# Tuning a helical minibinder against a Hymenobacter DUF2314 protein

How can a small protein grip a surface where acidic and basic side chains lie right beside oily ones? Covering a hydrophobic patch releases water, but covering a charge is costly unless the binder supplies a polar partner. This is the problem posed by our target, a DUF2314 domain-containing protein from Hymenobacter, whose sequence here may represent just one domain.

Target: MLLLLPIGCGPTDPPLTQAPPAEAVAPAPAATPARAVRPVFDVPALARLNIDQLRTALGPVAGPDTEPTAAERKEGIVEWAKQFKHDTTTLRVSYDVNTRQVIDFFITSAHGRATNYGPWLQLAHISPQDPRWSIEPFAMPGRPGVYLGVRVAPK

Starting binder: MFELFSLFSSSKVLRIIIKVLEIIIQKIFDTGDNDDDVFQALISLYEMLYRRVERKEKRKDDQ

The two are predicted to dock like this:
Amino acid sequence: MLLLLPIGCGPTDPPLTQAPPAEAVAPAPAATPARAVRPVFDVPALARLNIDQLRTALGPVAGPDTEPTAAERKEGIVEWAKQFKHDTTTLRVSYDVNTRQVIDFFITSAHGRATNYGPWLQLAHISPQDPRWSIEPFAMPGRPGVYLGVRVAPK
Amino acid sequence: MFELFSLFSSSKVLRIIIKVLEIIIQKIFDTGDNDDDVFQALISLYEMLYRRVERKEKRKDDQ
């Protein structure tokens, strides 16, 4: 392994090579080792919140901000979702309608790699080896090894 | 909106819609336009519906 890379021994000031944006590109080094990538969502911290606290912390929902109707609740809908977007990363948060507790998260990014879901975990501040998390890559139909995003849930 | 759809549809209807989304997503991916915000929104919708069917079937199978 040639880790000649601008390794992270200090490069917190990376070039904005493939990462989006603006001057707001904090040192989210696309070209450095995974542990140097700055998360967009701190999912482990968010998982400690209920959905109402989480919405307050993350700001406006991306897309429709809905709750189940009375009819839907009567039919037995017990799970709902809200979606948030920051930069090019989308986080969908699933929660229990009654307890308001978070169930799991789905992460995808416009600039992610379809054949490697690891960068999506880094954007969510989750180590792929963390035994406290259930990590379920979500594959492209008919294309095992090509991913659309990743679902993570606390164990 | 989507939840009203769930109220009136069986998982058979949801599976048909999911299959259509799978075809659309595959087509967009194959054309190379897969870094678009619209594509990401389609992925999110697809995963949401896929999850809805998955949970519905799991609840029926719980013994």

The binder has 63 residues and three helices. Helix 2 lies against a target loop carrying Met140 and Pro141, helix 3 crosses the target's strands, and helix 1 passes near target Glu72.

Every structure here is a computational prediction, and every outcome for binding is computed, not measured in an experiment. Each round mutates the best design so far and is compared with it.

## Round 1: Asn34→Asp, Tyr46→Phe, Glu47→Met, Arg55→Glu

This combination is strongly disfavored by the calculation. No reliable bound structure emerges, so only the old contacts can guide us. Binder Glu47 forms salt bridges with target Arg92 and Arg151, which methionine cannot do, and Arg55→Glu puts an acid where the binder had paired with target Glu79. Binder Tyr46 rests on target Phe138, Pro141 and Leu148, while loop residue Asn34 has no lasting contact. No single mutation can be blamed, and the starting design stays.

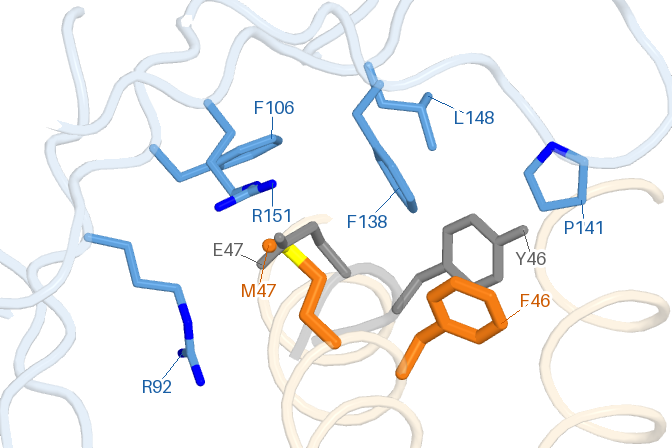
Glu47→Met and Tyr46→Phe near target Arg92, Phe106, Phe138 and Arg151, with old side chains in gray, new ones in orange and target residues in blue. The close-ups each come from a single predicted structure, whose polar contacts are dashed; the text goes by what most predictions agree on, which may be fewer bonds.

## Round 2: Asp37→Trp, Gln40→His, Glu47→Asp, Glu54→Asp

The result is a far poorer predicted binder, without a trustworthy pose, and is set aside. All these positions lie on helix 3. Tryptophan cannot reproduce the salt bridge from binder Asp37 to target Lys85, and histidine may miss Gln40's hydrogen bond to target Thr108. The new aspartates keep their charge but are shorter, and may not reach the target arginines that Glu47 and Glu54 engage.

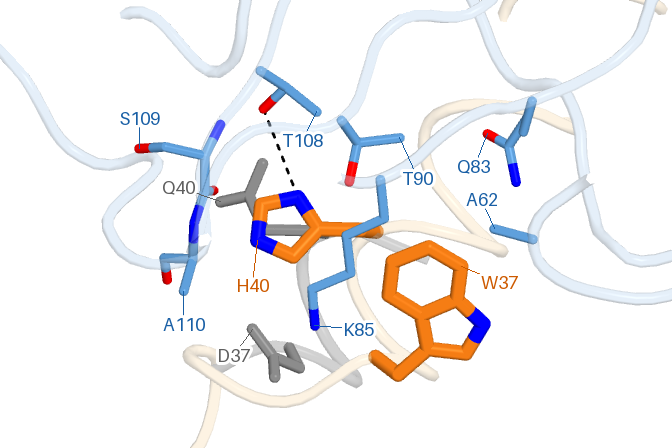
Gln40→His and Asp37→Trp beside target Lys85, Thr90, Thr108 and Ser109.

## Round 3: Ser6→Arg, Glu22→Met

Predicted affinity is essentially unchanged. On helix 1, Ser6 has no regular partner, whereas Arg6 pairs with target Glu72, leans on Trp80 and hydrogen-bonds to the Glu67 backbone. On helix 2, Met22 touches target Pro141 as the glutamate did. The added contacts bring no clear gain, perhaps because ordering and desolvating a flexible arginine offsets them. Neither mutation is kept.

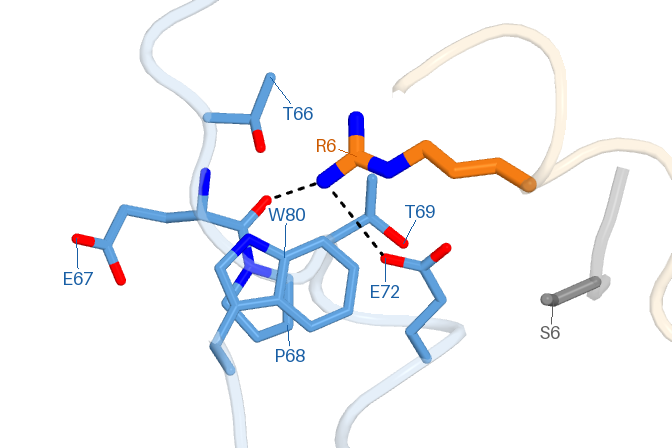
Ser6→Arg near target Glu67, Glu72 and Trp80, with the old binder overlaid on the new pose.

## Round 4: Glu3→Asp, Leu7→Ile

These conservative helix 1 mutations are computed to be about neutral. Binder Glu3 sits near the like-charged target Glu72, and Asp3, still negative, only grazes Glu72 and Trp80. Ile7 brushes target Glu72, where Leu7 had no steady contact. So little changes that the starting design remains the reference.

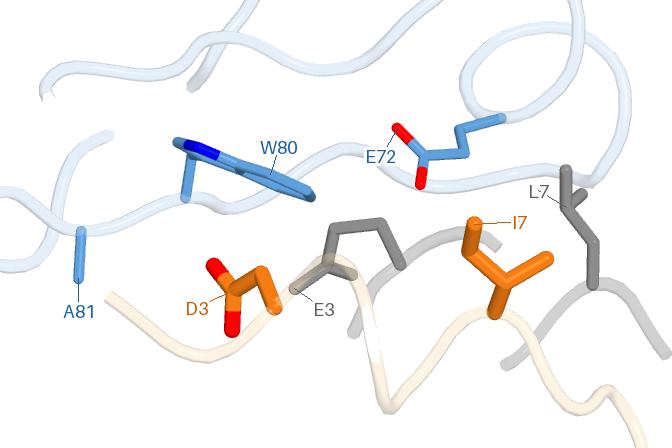
Glu3→Asp and Leu7→Ile near target Glu72, Trp80 and Ala81, with the old binder superposed on the new pose.

## Round 5: Tyr46→Phe, Arg51→Leu

The pair is predicted to diminish binding. Phe46 keeps the tyrosine's contacts with target Phe138, Pro141 and Leu148, so suspicion falls on position 51. Binder Arg51 bridges target Glu79 and Asp104, while leucine merely rests against target Arg151. The pose shifts, and despite some new contacts elsewhere, binder Glu54 loses its salt bridge to Arg151. Both mutations are dropped.

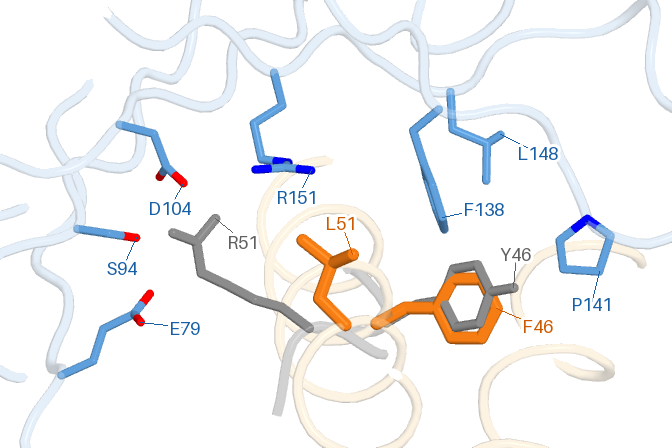
Tyr46→Phe and Arg51→Leu among target Glu79, Asp104, Phe138, Pro141 and Arg151.

## Round 6: Leu4→Tyr, Phe29→Ser, Asp35→Ser, Arg55→Asn

The calculation neither favors nor disfavors this set, and it is not adopted. On helix 2, Phe29 covers target Ala114, Met140 and Val146. Serine retains the Met140 contact and hydrogen-bonds to target Arg113, while binder Phe39 and Ile43 settle against target Gly112, which may compensate for the missing ring. Asn55 replaces the salt bridge to target Glu79 with a hydrogen bond. Neither Tyr4 nor Ser35 engages the target.

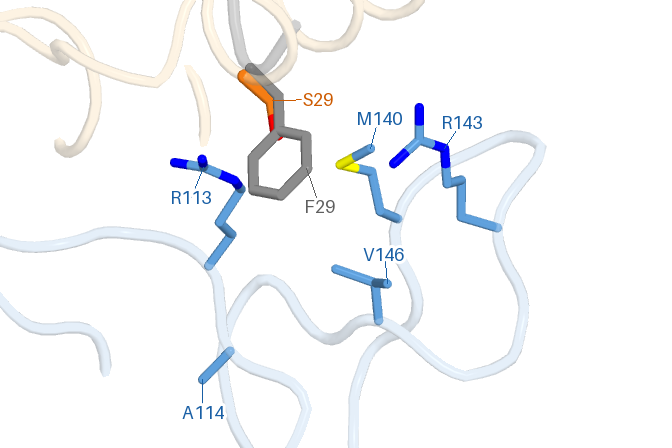
Phe29→Ser beside target Arg113, Ala114, Met140 and Val146.

## Round 7: Glu3→Ala, Asp35→Glu, Glu47→Met, Arg59→Leu

Predicted affinity is much lower, and the complex cannot be modelled with confidence. Binder Glu3, Asp35 and Arg59 are peripheral, making Glu47→Met the likeliest cause, though it is not tested alone. As in round 1, it leaves target Arg92 and Arg151 without a polar partner at this position. The variant is discarded.

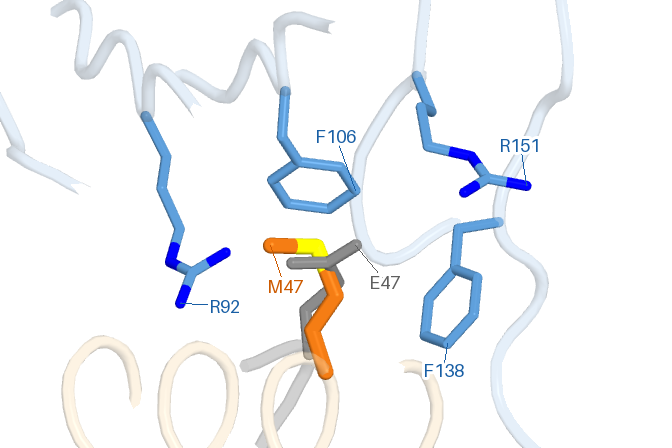
Glu47→Met amid target Arg92, Phe106, Phe138 and Arg151.

## Round 8: Gln26→Ile, Glu47→Tyr

This variant is a better predicted binder. Tyr47 gives up the glutamate's salt bridges, but lies against target Arg92, Phe106 and Phe138 and hydrogen-bonds to Arg151. A ring with a polar tip plausibly suits both the phenylalanines and the arginines, and a negative charge does not seem to be required here.

On helix 2, Ile26 trades a hydrogen bond to the target Pro141 backbone for nonpolar contact with Met140 and Pro141. Elsewhere, binder Phe5 meets target Glu72, and Ile43 leaves target Phe106. The credit cannot be divided, and both mutations enter the best design so far.

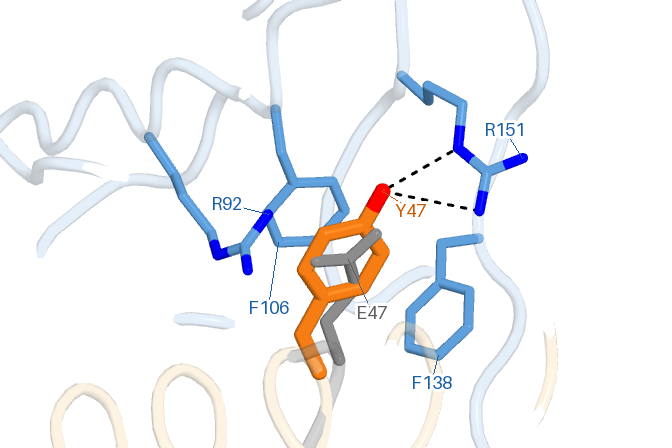
Glu47→Tyr with target Arg92, Phe106, Phe138 and Arg151.

## Round 9: Phe5→Ile, Asp36→Pro, Gln40→Glu, Arg51→Lys

These mutations are computed to be unfavorable together and are not kept. Lys51 preserves the salt bridges to target Glu79 and Asp104 and adds a hydrogen bond to Ser94. However, Pro36 loses the aspartate's hydrogen bond to target His111, and Glu40 leaves the target Ser109 backbone for Lys85 and Thr90. Ile5 touches target Glu75 in place of Glu72 and Ile77. The pose shifts, and binder Tyr47 no longer bonds to target Arg151, so the cause could lie in several places.

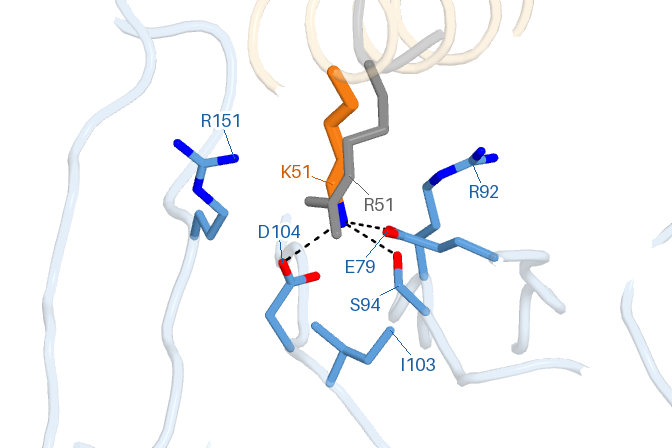
Arg51→Lys near target Glu79, Ser94, Asp104 and Arg151.

## Round 10: Phe29→Gln, Asp30→Gln, Gln40→Pro, Arg51→Tyr

The calculation heavily disfavors this set, so the round 8 design stands. Gln30 forfeits the salt bridge to target Arg143, and Tyr51 only skims the acids that arginine had bound. Gln29 keeps target Arg113 and Met140 but loses Val146. Pro40 touches target Ala110, lacks the bond to Ser109 and may strain helix 3. Extra packing by binder Ile43 apparently cannot repay these losses.

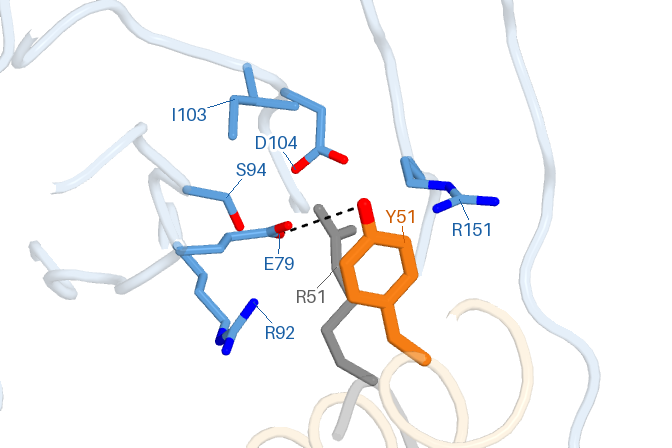
Arg51→Tyr beside target Glu79, Arg92, Asp104 and Arg151.

## Round 11: Ile25→Val, Gln40→Glu

Predicted affinity is lower, and the pair is rejected. On helix 2, Val25 actually makes fuller contact with target Met140 than isoleucine did, and reaches Pro141. Glu40 again exchanges the bond to the target Ser109 backbone for a salt bridge with Lys85 and a hydrogen bond to Thr90. Glutamine's amide can donate a hydrogen bond and a carboxylate cannot, which may explain why the exchange does not pay.

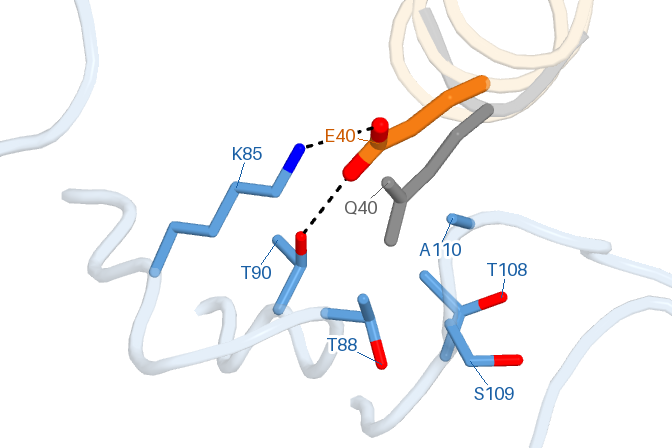
Gln40→Glu near target Lys85, Thr90, Thr108 and Ser109.

## Round 12: Gln40→His, Arg51→Tyr, Glu54→Trp, Arg55→Val

This combination is predicted to diminish binding sharply and is not carried forward. It removes the salt bridges from binder Arg51 and Arg55 to target Glu79 and Asp104, and from Glu54 to target Arg151. In a shifted pose, Tyr51 hydrogen-bonds to Glu79, Trp54 finds target Ala19 and Pro20, and Val55 engages nothing. His40 touches target Ser109 and Ala110 without the former hydrogen bond. Bulk seems a poor substitute for matched charges here.

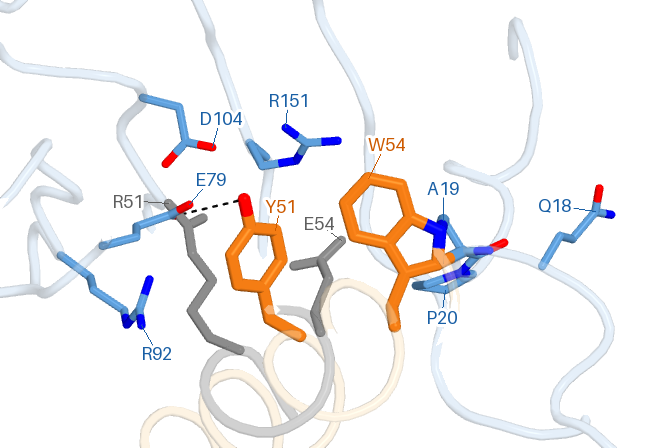
Arg51→Tyr and Glu54→Trp with target Ala19, Pro20, Glu79, Asp104 and Arg151.

## Round 13: Arg51→Tyr, Arg55→Tyr

The double tyrosine variant is a poorer predicted binder. Tyr51 holds no steady contact, and Tyr55 only brushes target Gly76, Val78 and Glu79. The losses spread, as binder Tyr47 and Glu54 give up their bonds to target Arg151 and Ile26 leaves target Pro141. The arginines, which stay in the best design so far, may help hold neighboring contacts in register.

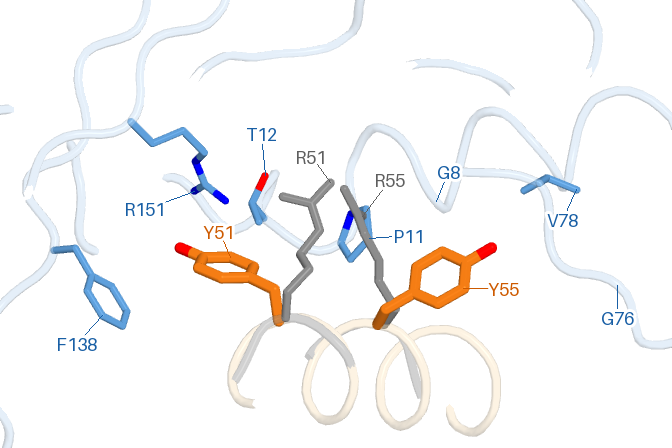
Arg51→Tyr and Arg55→Tyr with target Gly76, Val78, Phe138 and Arg151, the old binder laid over the new pose.

## Round 14: Met1→Asn, Glu3→Gln, Leu7→Phe, Phe8→Arg

These mutations are predicted to boost binding greatly. None of the old residues, in or just before helix 1, holds the target steadily. Now Gln3 lies against target Trp80 and Ala81 and hydrogen-bonds to the Ala81 backbone. Phe7 covers target Glu75, Gly76 and Ile77, Arg8 pairs with Glu75, and Asn1 grazes Thr66 and Trp80. Binder Leu4 takes over from Phe5 at target Glu72, and Arg51 gains a hydrogen bond to target Ser94.

Removing an acid and adding a base probably suits this acidic patch, with the ring supplying buried surface, although no mutation is isolated. The whole set joins the best design so far.

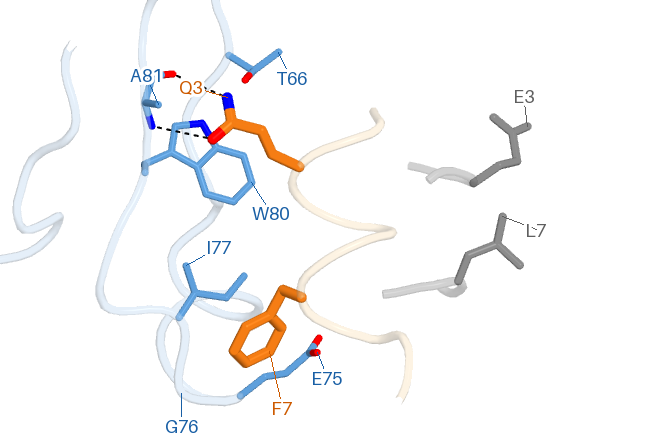
Glu3→Gln and Leu7→Phe against target Glu75, Ile77, Trp80 and Ala81, with the old binder overlaid on the new pose.

## Round 15: Ser10→Asn, Gln40→Glu

The pair is disfavored by the calculation and is dropped. Loop position 10 makes no lasting contact with either side chain, which points to position 40. Gln40 here hydrogen-bonds to target Thr90, Thr108 and the Ser109 backbone. Glutamate keeps Thr90 and gains Lys85 but loses the others, and binder Gln3 also lets go of target Trp80 and Ala81. As in rounds 9 and 11, the added salt bridge accompanies lower predicted affinity.

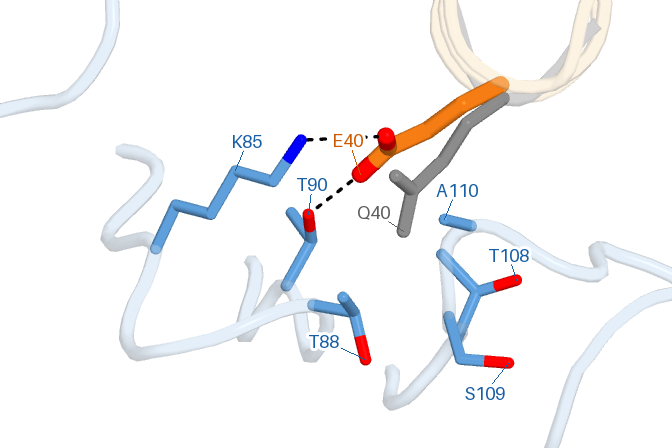
Gln40→Glu among target Lys85, Thr90, Thr108 and Ser109.

## Round 16: Phe29→Tyr, Arg55→Lys

Predicted binding hardly moves. Tyr29 covers target Arg113, Met140, Arg143 and Val146 just as phenylalanine does, and Lys55 maintains the salt bridge to target Glu79. With ring and charge both conserved, there seems little to gain or lose, and the round 14 design stays.

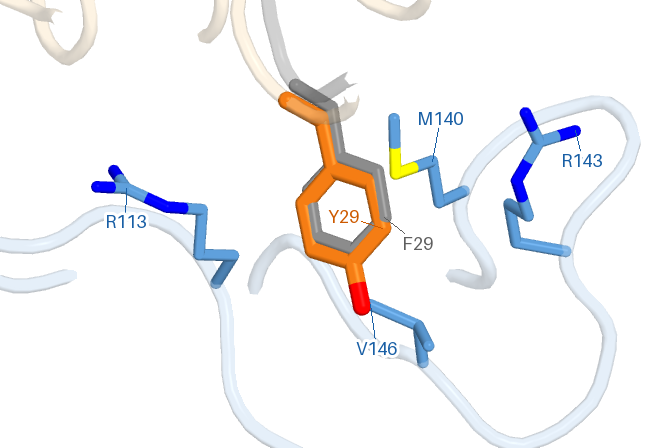
Phe29→Tyr against target Arg113, Met140, Arg143 and Val146.

## Round 17: Asn34→Trp, Tyr50→Met

The computed effect is roughly neutral, and neither mutation is kept. Met50 rests on target Phe138 as the tyrosine did, suggesting that this contact needs no ring. Trp34 reaches from its loop but only skims target His111 and Arg113. Binder Ile25 gains target Pro141, while Ile26 and Phe39 lose contact with target Met140 and Arg113, respectively.

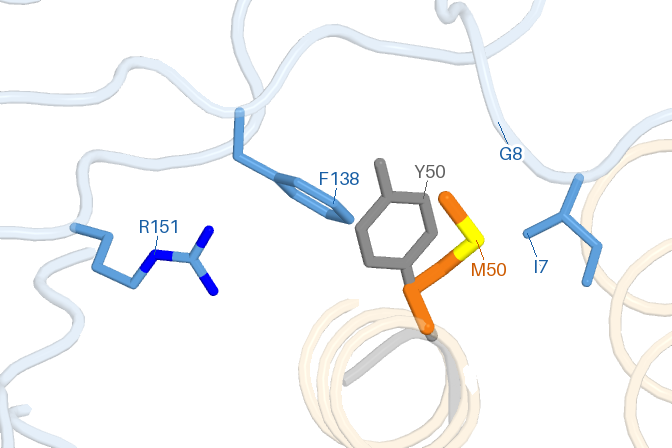
Tyr50→Met near target Phe138 and Arg151.

## The resulting design

The best design overall comes from round 14, combining Gln26→Ile and Glu47→Tyr with Met1→Asn, Glu3→Gln, Leu7→Phe and Phe8→Arg. It is a far better predicted binder than the start, and its interface is modelled with confidence.

Final binder: NFQLFSFRSSSKVLRIIIKVLEIIIIKIFDTGDNDDDVFQALISLYYMLYRRVERKEKRKDDQ

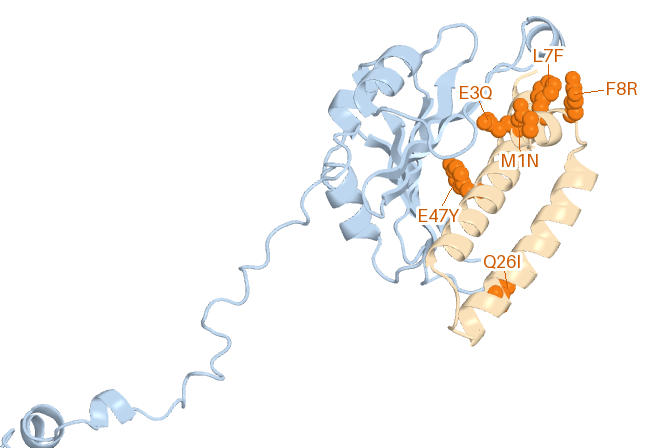
The final complex, with the target in pale blue, the binder in pale orange and side chains that differ from the start as orange spheres.

## What this target wants from a binder

The predictions favor a nonpolar center, with binder Ile26, Phe29, Ile43, Tyr46 and Tyr50 covering the target surface around Phe138, Met140, Pro141 and Leu148. At position 47 they favor tyrosine, which offers a ring to the target's phenylalanines and a hydroxyl to Arg151. On helix 1, they favor Gln3, Phe7 and Arg8 as a group, engaging the target from Glu75 to Ala81.

Around that center, the favored designs match charges: binder Arg51 with target Glu79 and Asp104, Glu54 with Arg151, Asp30 with Arg143 and Asp37 with Lys85. Position 40 appears to want glutamine's neutral amide. Binder positions 29, 50 and 55 look more forgiving.

The calculations argue against glutamate at 40, methionine or aspartate at 47, and leucine or tyrosine at 51, though each was tried only alongside other mutations. They also caution against judging a mutation by its new contacts alone, since a fresh salt bridge can displace hydrogen bonds that served the interface better.